Sequence changes in a minibinder for bacterial dihydrofolate reductase

The starting design is a 67-residue, three-helix minibinder that rests on a largely loop-built surface of bacterial dihydrofolate reductase, an enzyme of folate metabolism. All structures and outcomes here come from computation, and none from a binding experiment.

Target sequence: MKVSLIVAVAENGVIGKDNDLIWDLPKDMRFFKETTMGHHVIMGRKNFESIPERFRPLPNRTNLVISRQIDYQAEGCVVLNSLEAALKVAQENGDPEPFIIGGGQIYKLALSNNLVDKIYLTKVHYSFEGDTFFPELSAEWKEISRVDHQADEKNIYNFSFITYAKGK

Starting binder sequence: MTREEKLKEFERLAPLFSKFRKVIRKRYPFMSLADYFDSIRKDGSEGRKLAEKYKRYRELLFELFLA

Backbone model:
């Protein structure tokens, strides 16, 4: 099982504000959907609640929601009390590549506990005001691919799809 | 609504918010579109109408590209 993390991050490290997305990039949203389709997606409670209710759970993906609240309910989802428990469920279900999709606290926990094998990072080439930040990646993470995109009428910022893996 | 009809509505709205992005980037370089439309919603009926269009645009984004 290879554990992947998927994130979109601004030039200044911002990933969100007020538990909401701060940029509108349809090409990145499509990349997220296509990359995670058919897999387990692992998210914190606040990230789950940032998804509009009519789109919960994210379709065609097994939604695992991490909450310390023992009685938290999320219809159509599996609620777990730890990131490790979520990864165990994904492993037992035979998922070759579960995805950690946020938010900021879950990203920090996954990285600090060395639970991630691969990072799909969308770098948005603009800086925004925000209250949630992605941690700086340590030198062990190596860029293994990059695809650059220029802004257009629908994708209003320049951005890059970057894939990181741990070097040896 | 069908996916085709939603996509057509999204494509009709997208140039409007592309234009707002350019104006906001010059005047408020670190402000997102979401923050801008939240702020002008309080400025009367015209601001509320624009904010409602942006909310519809965001719903179409989620439906067409994420869900």
């Amino acid at each position: 099982m290879k554990v992947s993390l998927i994130v979109a991050v601004a030039e200044n490290g911002v990933i969100g504000k007020d538990n909401d997305l701060i940029w509108d990039l349809p090409k990145d949203m499509r990349f997220f959907k296509e990359t995670t389709m058919g897999h387990h997606v692992i998210m914190g409670r606040k990230n789950f609640e940032s998804i509009p209710e009519r789109f919960r759970p994210l379709p065609n993906r097994t939604n695992l929601v991490i909450s310390r609240q023992i009685d938290y309910q999320a219809e159509g989802c599996v609620v777990l009390n730890s990131l490790e428990a979520a990864l165990k469920v994904a492993q037992e279900n035979g998922d070759p590549e579960p995805f950690i999709i946020g938010g900021g606290q879950i990203y920090k926990l996954a990285l600090s506990n060395n639970l991630v094998d691969k990072i799909y990072l969308t770098k948005v080439h603009y800086s925004f005001e925000g209250d949630t930040f992605f941690p700086e990646l340590s030198a062990e993470w190596k860029e293994i691919s990059r695809v650059d995109h220029q802004a257009d009428e629908k994708n209003i910022y320049n951005f890059s799809f970057i894939t990181y893996a741990k070097g040896k | 609504m069908t996916r085709e009809e939603k996509l057509k509505e999204f494509e009709r709205l997208a140039p409007l918010f592309s234009k707002f992005r350019k104006v906001i980037r010059k005047r408020y370089p670190f402000m997102s579109l979401a923050d801008y439309f939240d702020s002008i919603r309080k400025d009367g009926s015209e601001g509320r109408k624009l904010a409602e269009k942006y909310k519809r645009y965001r719903e179409l984004l989620f439906e067409l590209f994420l869900a």

The binder's first helix runs along the target's loop from Glu153 to Tyr157. The loop after that helix meets target residues Tyr126 to Glu129, and the second helix offers Asp35 to the target's Lys17. On the third helix, Leu61, Phe62, Phe65 and Leu66 cover a nonpolar patch formed by the target's Pro26, Met29, Phe32, Pro52, Phe55 and Leu58. Beside it, binder Tyr54 and Arg58 engage the target's Asp24. Every mutation below is in the binder, and each variant is compared with the parent sequence, the best design up to that point.

The first variant combines A14F in the first helix with F62L in the third, and its predicted affinity is much lower. Ala14 only grazes the target's Glu153 and Lys154, while Phe62 lies against the target's Met29, Pro52 and Phe55. The variant has no reliable modelled placement, so its contacts cannot be read. A large ring may crowd position 14, or leucine may cover too little of the nonpolar patch, but the two effects cannot be separated. The parent sequence stays.

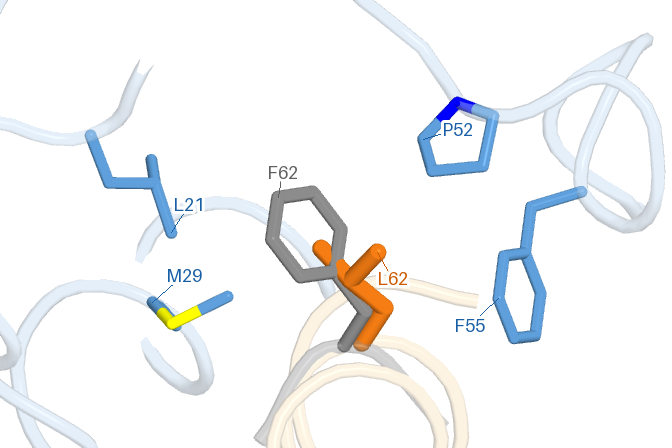
F62L with the target's Leu21, Met29, Pro52 and Phe55; in the close-ups the old side chain is gray, the new one orange and the target's residues blue. Here and below, any dashes link polar atoms that lie close in one sampled model; some don't hold up in repeat predictions, and the text doesn't count them.

With D35Q, Y57R and L66V together, the binder comes out behind in the prediction. Gln35 exchanges a salt bridge to the target's Lys17 for a hydrogen bond to the backbone of Glu129. Arg57 forms a salt bridge with the target's Asp24, which the tyrosine simply rested against. The shorter Val66 keeps the target's Phe32 and touches Met29, but no longer reaches Leu58. The new polar contacts apparently fail to repay what is lost, though no single mutation can be blamed, and none is kept.

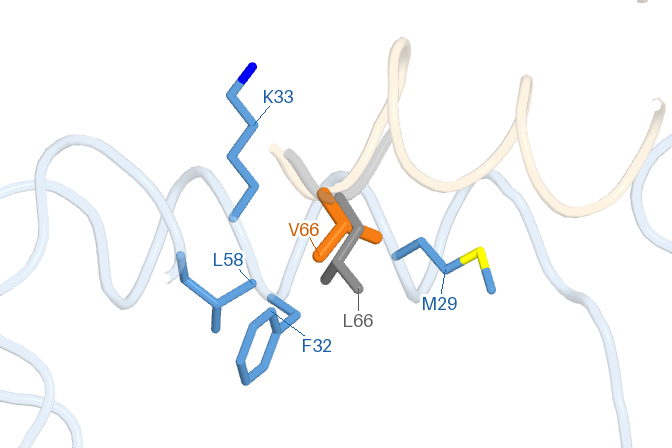
L66V with the target's Met29, Phe32, Lys33 and Leu58.

R21N, in the first helix, gives a much higher predicted affinity. Arg21 lies against the target's Ile156 and Tyr157 and hydrogen-bonds to the backbone of Ile156. Asn21 stays against both but bonds to Tyr157 instead. A short amide may suit this spot because it makes a hydrogen bond without having to immobilize a long, charged side chain. Elsewhere, binder Phe30 gains contact with the target's Phe128 and binder Glu59 with Arg54, while binder Pro29 loses its backbone bond to Tyr126. This variant becomes the parent sequence.

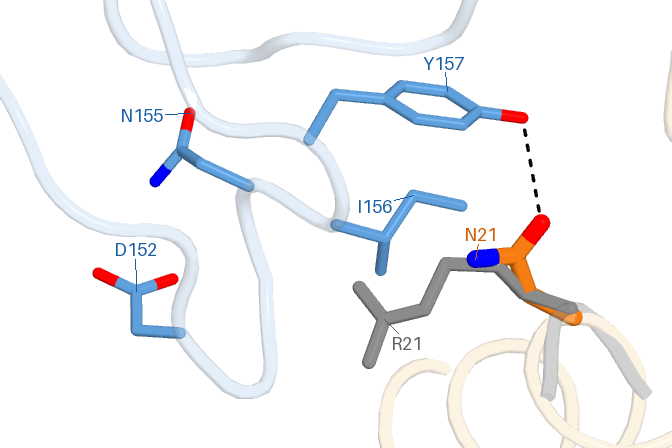
R21N with the target's Asp152, Asn155, Ile156 and Tyr157.

In the third helix, L61Y is computed to be strongly unfavorable. Leu61 sits against the target's Asp24, Pro26 and Met29. Tyrosine retains these and adds both contact with the target's Leu25 and a hydrogen bond to its backbone, while binder Phe30 comes away from the target's Phe128. The ring may be too bulky for the site, shifting the binder as it is accommodated. Extra contacts do not guarantee a better fit, and Leu61 stays.

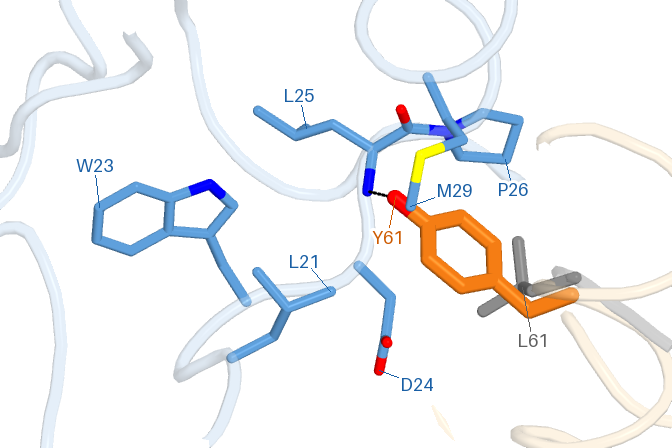
L61Y with the target's Leu21, Trp23, Asp24, Leu25, Pro26 and Met29.

Predicted affinity is lower for L64M, also in the third helix. Neither leucine nor methionine makes lasting contact with the target here, so the interface offers no explanation. An effect on the binder's own helix packing is possible, and the leucine is retained.

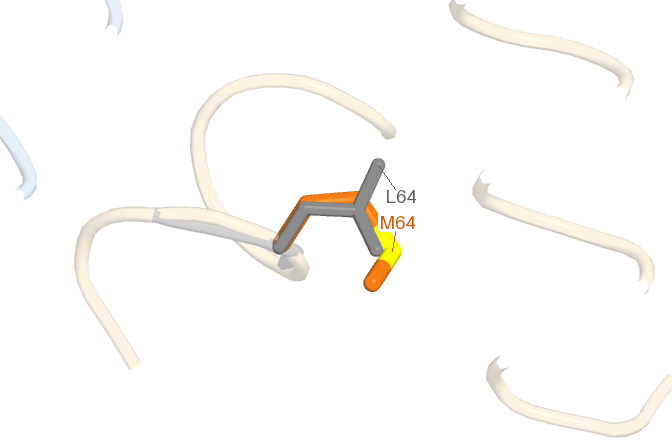
L64M, with no target residue near enough to be drawn.

The Y54E variant falls behind the parent sequence in the prediction. Tyr54, in the third helix, hydrogen-bonds to the target's Asp24, whereas glutamate finds no steady partner. A carboxylate cannot normally donate that bond and would be repelled by the aspartate. The first helix also changes its contacts, with binder Asn21 losing its bond to the target's Tyr157, so the cost may extend beyond the mutated site. The mutation is dropped.

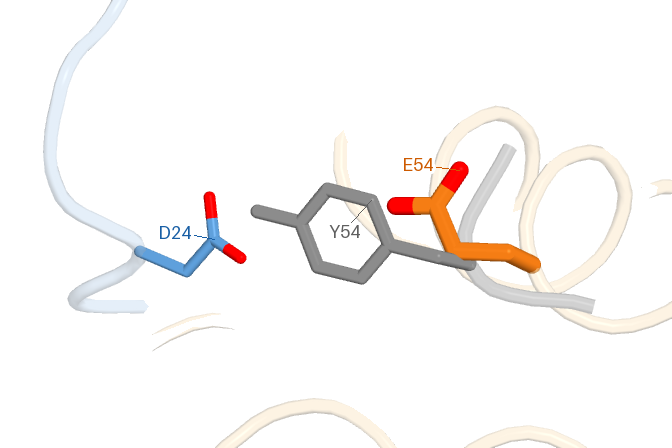
Y54E with the target's Asp24.

Combining F10M, N21P and P29M lowers predicted affinity sharply. In the first helix, Met10 keeps the target's Lys154 but loses the contact Phe10 has with Pro26. Pro21 still touches the target's Ile156 and Tyr157, but cannot make asparagine's hydrogen bond and is likely to disturb the helix. Binder position 29, in the loop, moves from brushing the target's Tyr126 to brushing Glu129. Binder Phe62 and Leu66 also lose some nonpolar contact. Several causes are plausible, and all three mutations are discarded.

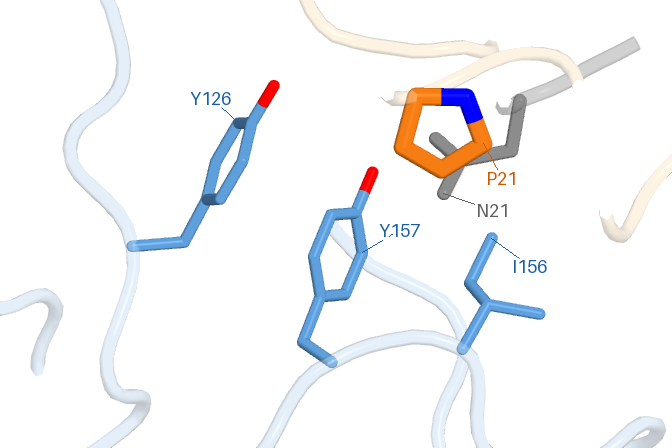
N21P with the target's Tyr126, Ile156 and Tyr157.

E11K, a charge reversal in the first helix, is computed to be unfavorable. Glu11 forms a salt bridge with the target's Lys154. Lysine stays against that residue but replaces the pairing with two positive charges, which probably accounts for the decline. Binder Pro29 regains its backbone bond to the target's Tyr126, yet that is not enough, and Glu11 remains.

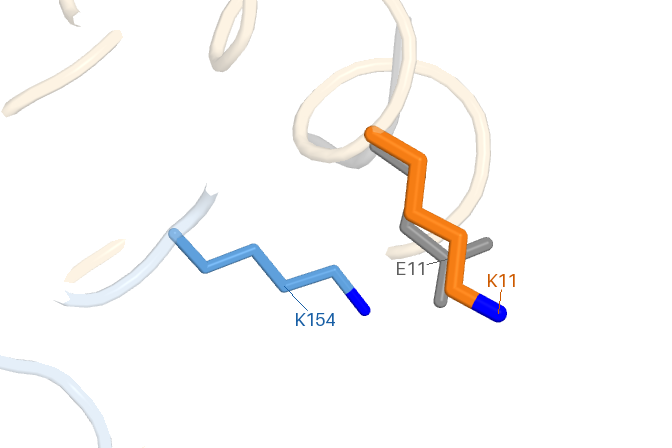
E11K with the target's Lys154.

The variant carrying E11D, S18A and E59K comes out about level in the prediction. Asp11 preserves the salt bridge to the target's Lys154, and Ala18 touches the target's Glu153 as serine does. In the third helix, Lys59 replaces a salt bridge to the target's Arg54 with a close approach of like charges. That pairing may matter little, as is common for exposed charges, or the other mutations may offset its loss. The parent sequence is unchanged.

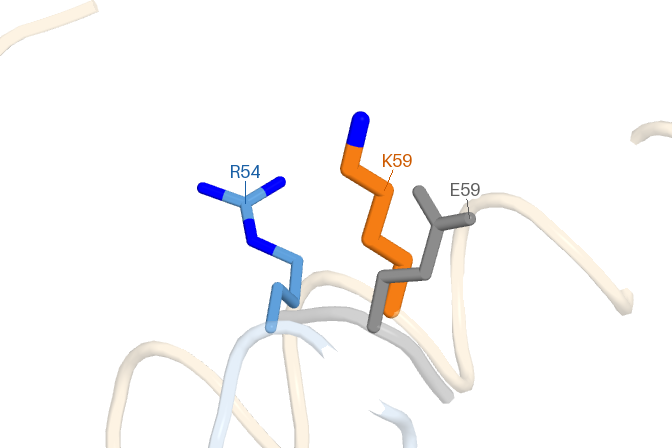
E59K with the target's Arg54.

A67K, at the binder's C-terminus, leaves predicted affinity essentially where it was. Both residues hydrogen-bond through their backbone to the target's Lys33 and lie against its Phe55 and Pro59. The backbone bond needs no particular side chain, and the added charge gains no partner. Lysine is not carried forward.

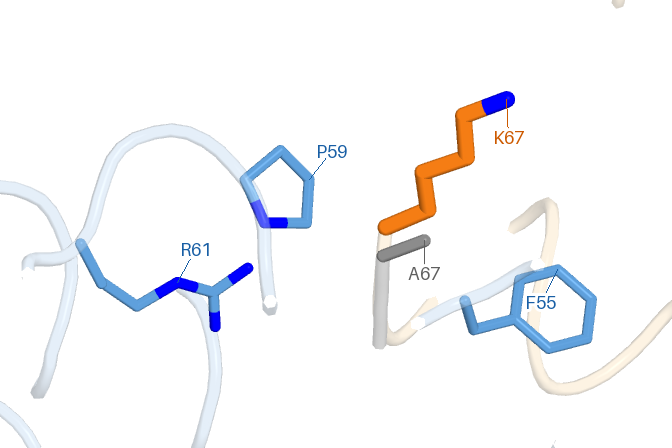
A67K with the target's Phe55, Pro59 and Arg61.

E11L, R25V and Y54N together put the binder far behind in the prediction. In the parent sequence, Glu11 pairs with the target's Lys154, Arg25 lies against the target's Tyr126, and Tyr54 bonds to the target's Asp24. The variant cannot be placed on the target with confidence. Leucine cannot form a salt bridge, and valine and asparagine have less reach than the residues they replace, so three separate attachment points may weaken at once. The set is rejected.

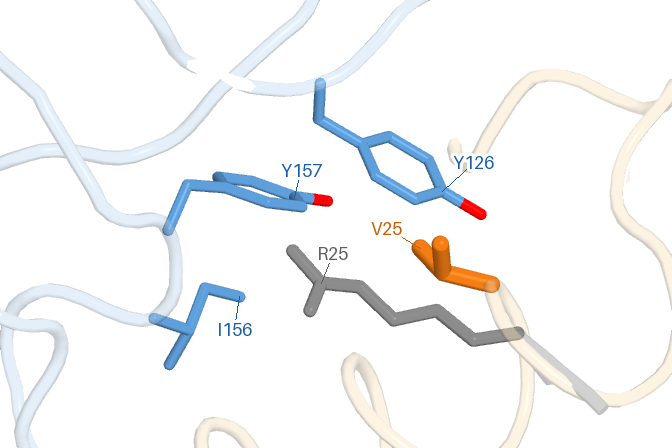
R25V, with the variant overlaid on the earlier design's pose, and the target's Tyr126, Ile156 and Tyr157.

Changing the third helix with L61V, F65Y and L66M makes little difference to predicted affinity. Val61 keeps the target's Pro26 and Met29 but lets go of Asp24. Tyr65 covers Pro26 and Met29 just as phenylalanine does. Met66 keeps the target's Met29 and Phe32 and the backbone bond to Arg61, while losing Leu58. The patch seems to tolerate this combination, which preserves nonpolar character and the ring at position 65. With no gain, the parent sequence stands.

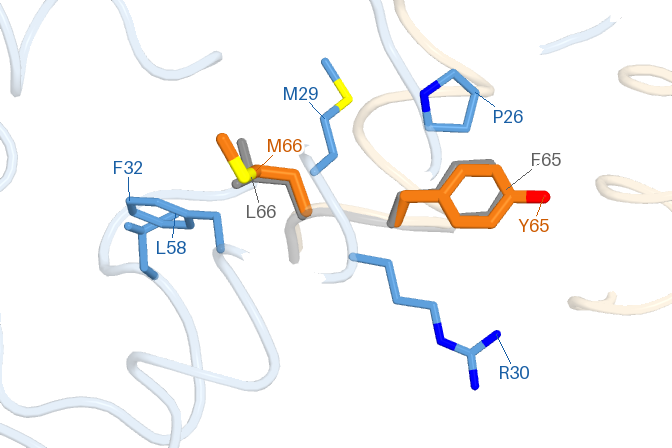
L66M and F65Y with the target's Pro26, Met29, Arg30, Phe32 and Leu58.

For F65I alone, predicted affinity is far lower. Isoleucine still touches the target's Pro26 and Met29 and adds Arg30, while binder Ala67 loses the target's Pro59. These small differences hardly explain so large a drop. Since tyrosine is tolerated in the previous variant, a flat ring may fit against the proline and methionine better than a β-branched side chain, which also suits a helix less well. Phe65 is kept.

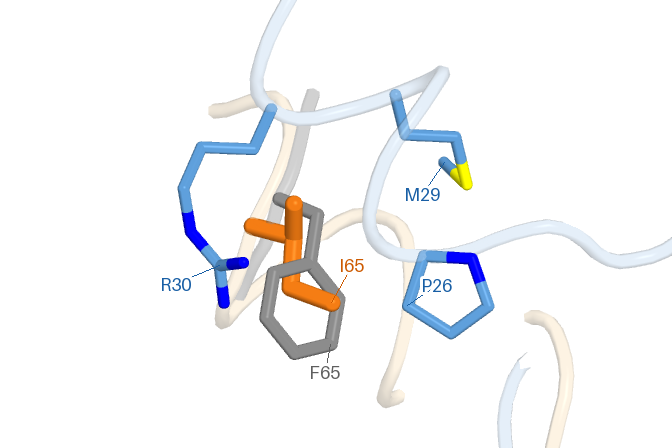
F65I with the target's Pro26, Met29 and Arg30.

A variant with K19E, F30Q and S39K comes out ahead in the prediction. Positions 19 and 39, in the first and second helices, have no lasting target contact before or after. In the loop, Gln30 lies against the target's Ser127 and Phe128 and keeps the backbone-to-backbone bond with Glu129, as Phe30 does, so a ring appears unnecessary there. The contacts do not account for the gain. It could reflect a more polar loop or altered surface charges, and no one mutation can take the credit. All three enter the parent sequence.

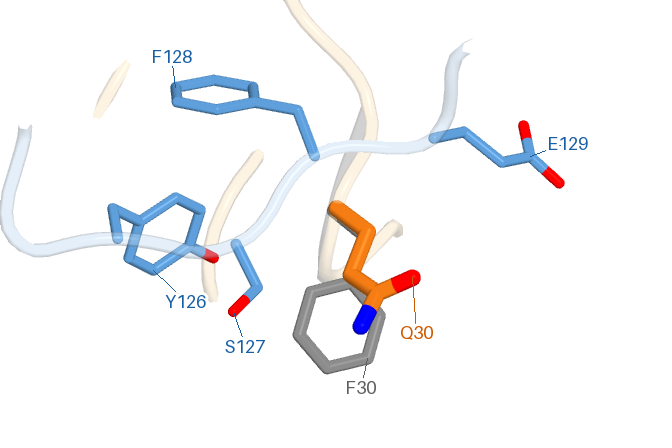
F30Q with the target's Tyr126, Ser127, Phe128 and Glu129.

The third-helix combination Y57K, F62L and L66H is computed to be unfavorable. Lys57 gains a salt bridge with the target's Asp24. Leu62 holds on to the target's Phe55 but loses Met29 and Pro52. His66 only skims the target, giving up leucine's packing on Met29, Phe32 and Leu58 along with the backbone bond to Arg61. Poorer coverage of the nonpolar patch probably outweighs the new charge pair, and these mutations are left out.

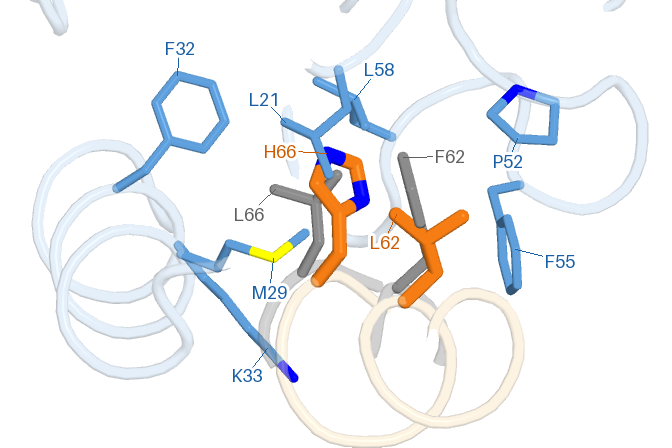
L66H and F62L with the target's Leu21, Met29, Phe32, Lys33, Pro52, Phe55 and Leu58.

Predicted affinity is higher with F20A and A67V. Position 20, in the first helix, has no steady target contact as either residue. Val67 keeps the backbone bond to the target's Lys33 and the contact with Phe55, and reaches Pro59, which alanine misses in this parent sequence. Binder Tyr57 meanwhile leaves the target's Asp24. Valine may fill the edge of the nonpolar patch better, but alanine and lysine also touch Pro59 in earlier models, and F20A could act through the binder's fold. Both mutations are kept.

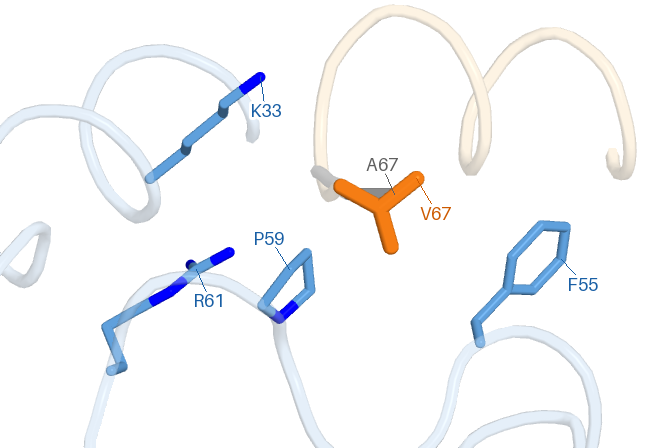
A67V with the target's Lys33, Phe55, Pro59 and Arg61.

This last variant is the best design overall. It carries K19E, F20A, R21N, F30Q, S39K and A67V, has a confidently modelled interface, and is far ahead of the starting design in predicted affinity.

Final binder sequence: MTREEKLKEFERLAPLFSEANKVIRKRYPQMSLADYFDKIRKDGSEGRKLAEKYKRYRELLFELFLV

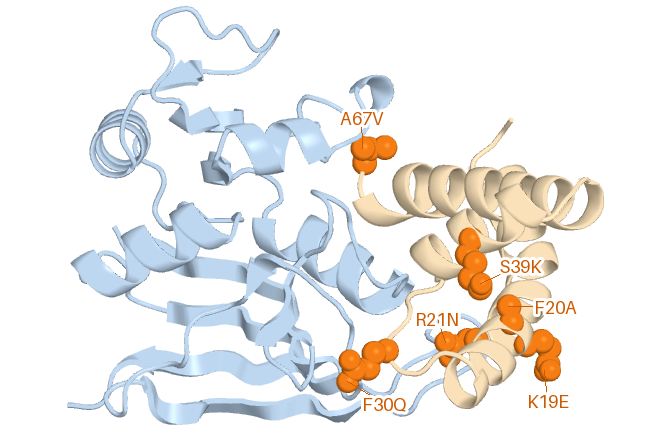
The whole final complex, with the target in pale blue, the binder in pale orange and the side chains that differ from the start as orange spheres.

For this target, the predictions favor well-fitted nonpolar coverage of the patch around its Pro26, Met29, Phe32 and Phe55. That means a modest aliphatic side chain at binder position 61, an aromatic ring at 65 and, on evidence from combined mutations, phenylalanine at 62 and leucine or methionine at 66. Around the patch, they favor asparagine at 21 to bond with the target's Tyr157, an acidic residue at 11 for its Lys154, and tyrosine at 54 for its Asp24. Binder positions 30 and 67 make their hydrogen bonds through the backbone and accept varied side chains, with glutamine and valine in the best design. The predictions disfavor tyrosine at 61, isoleucine at 65, methionine at 64, lysine at 11 and glutamate at 54. They also argue against combinations that put proline in place of Asn21 or give up nonpolar packing for an extra salt bridge.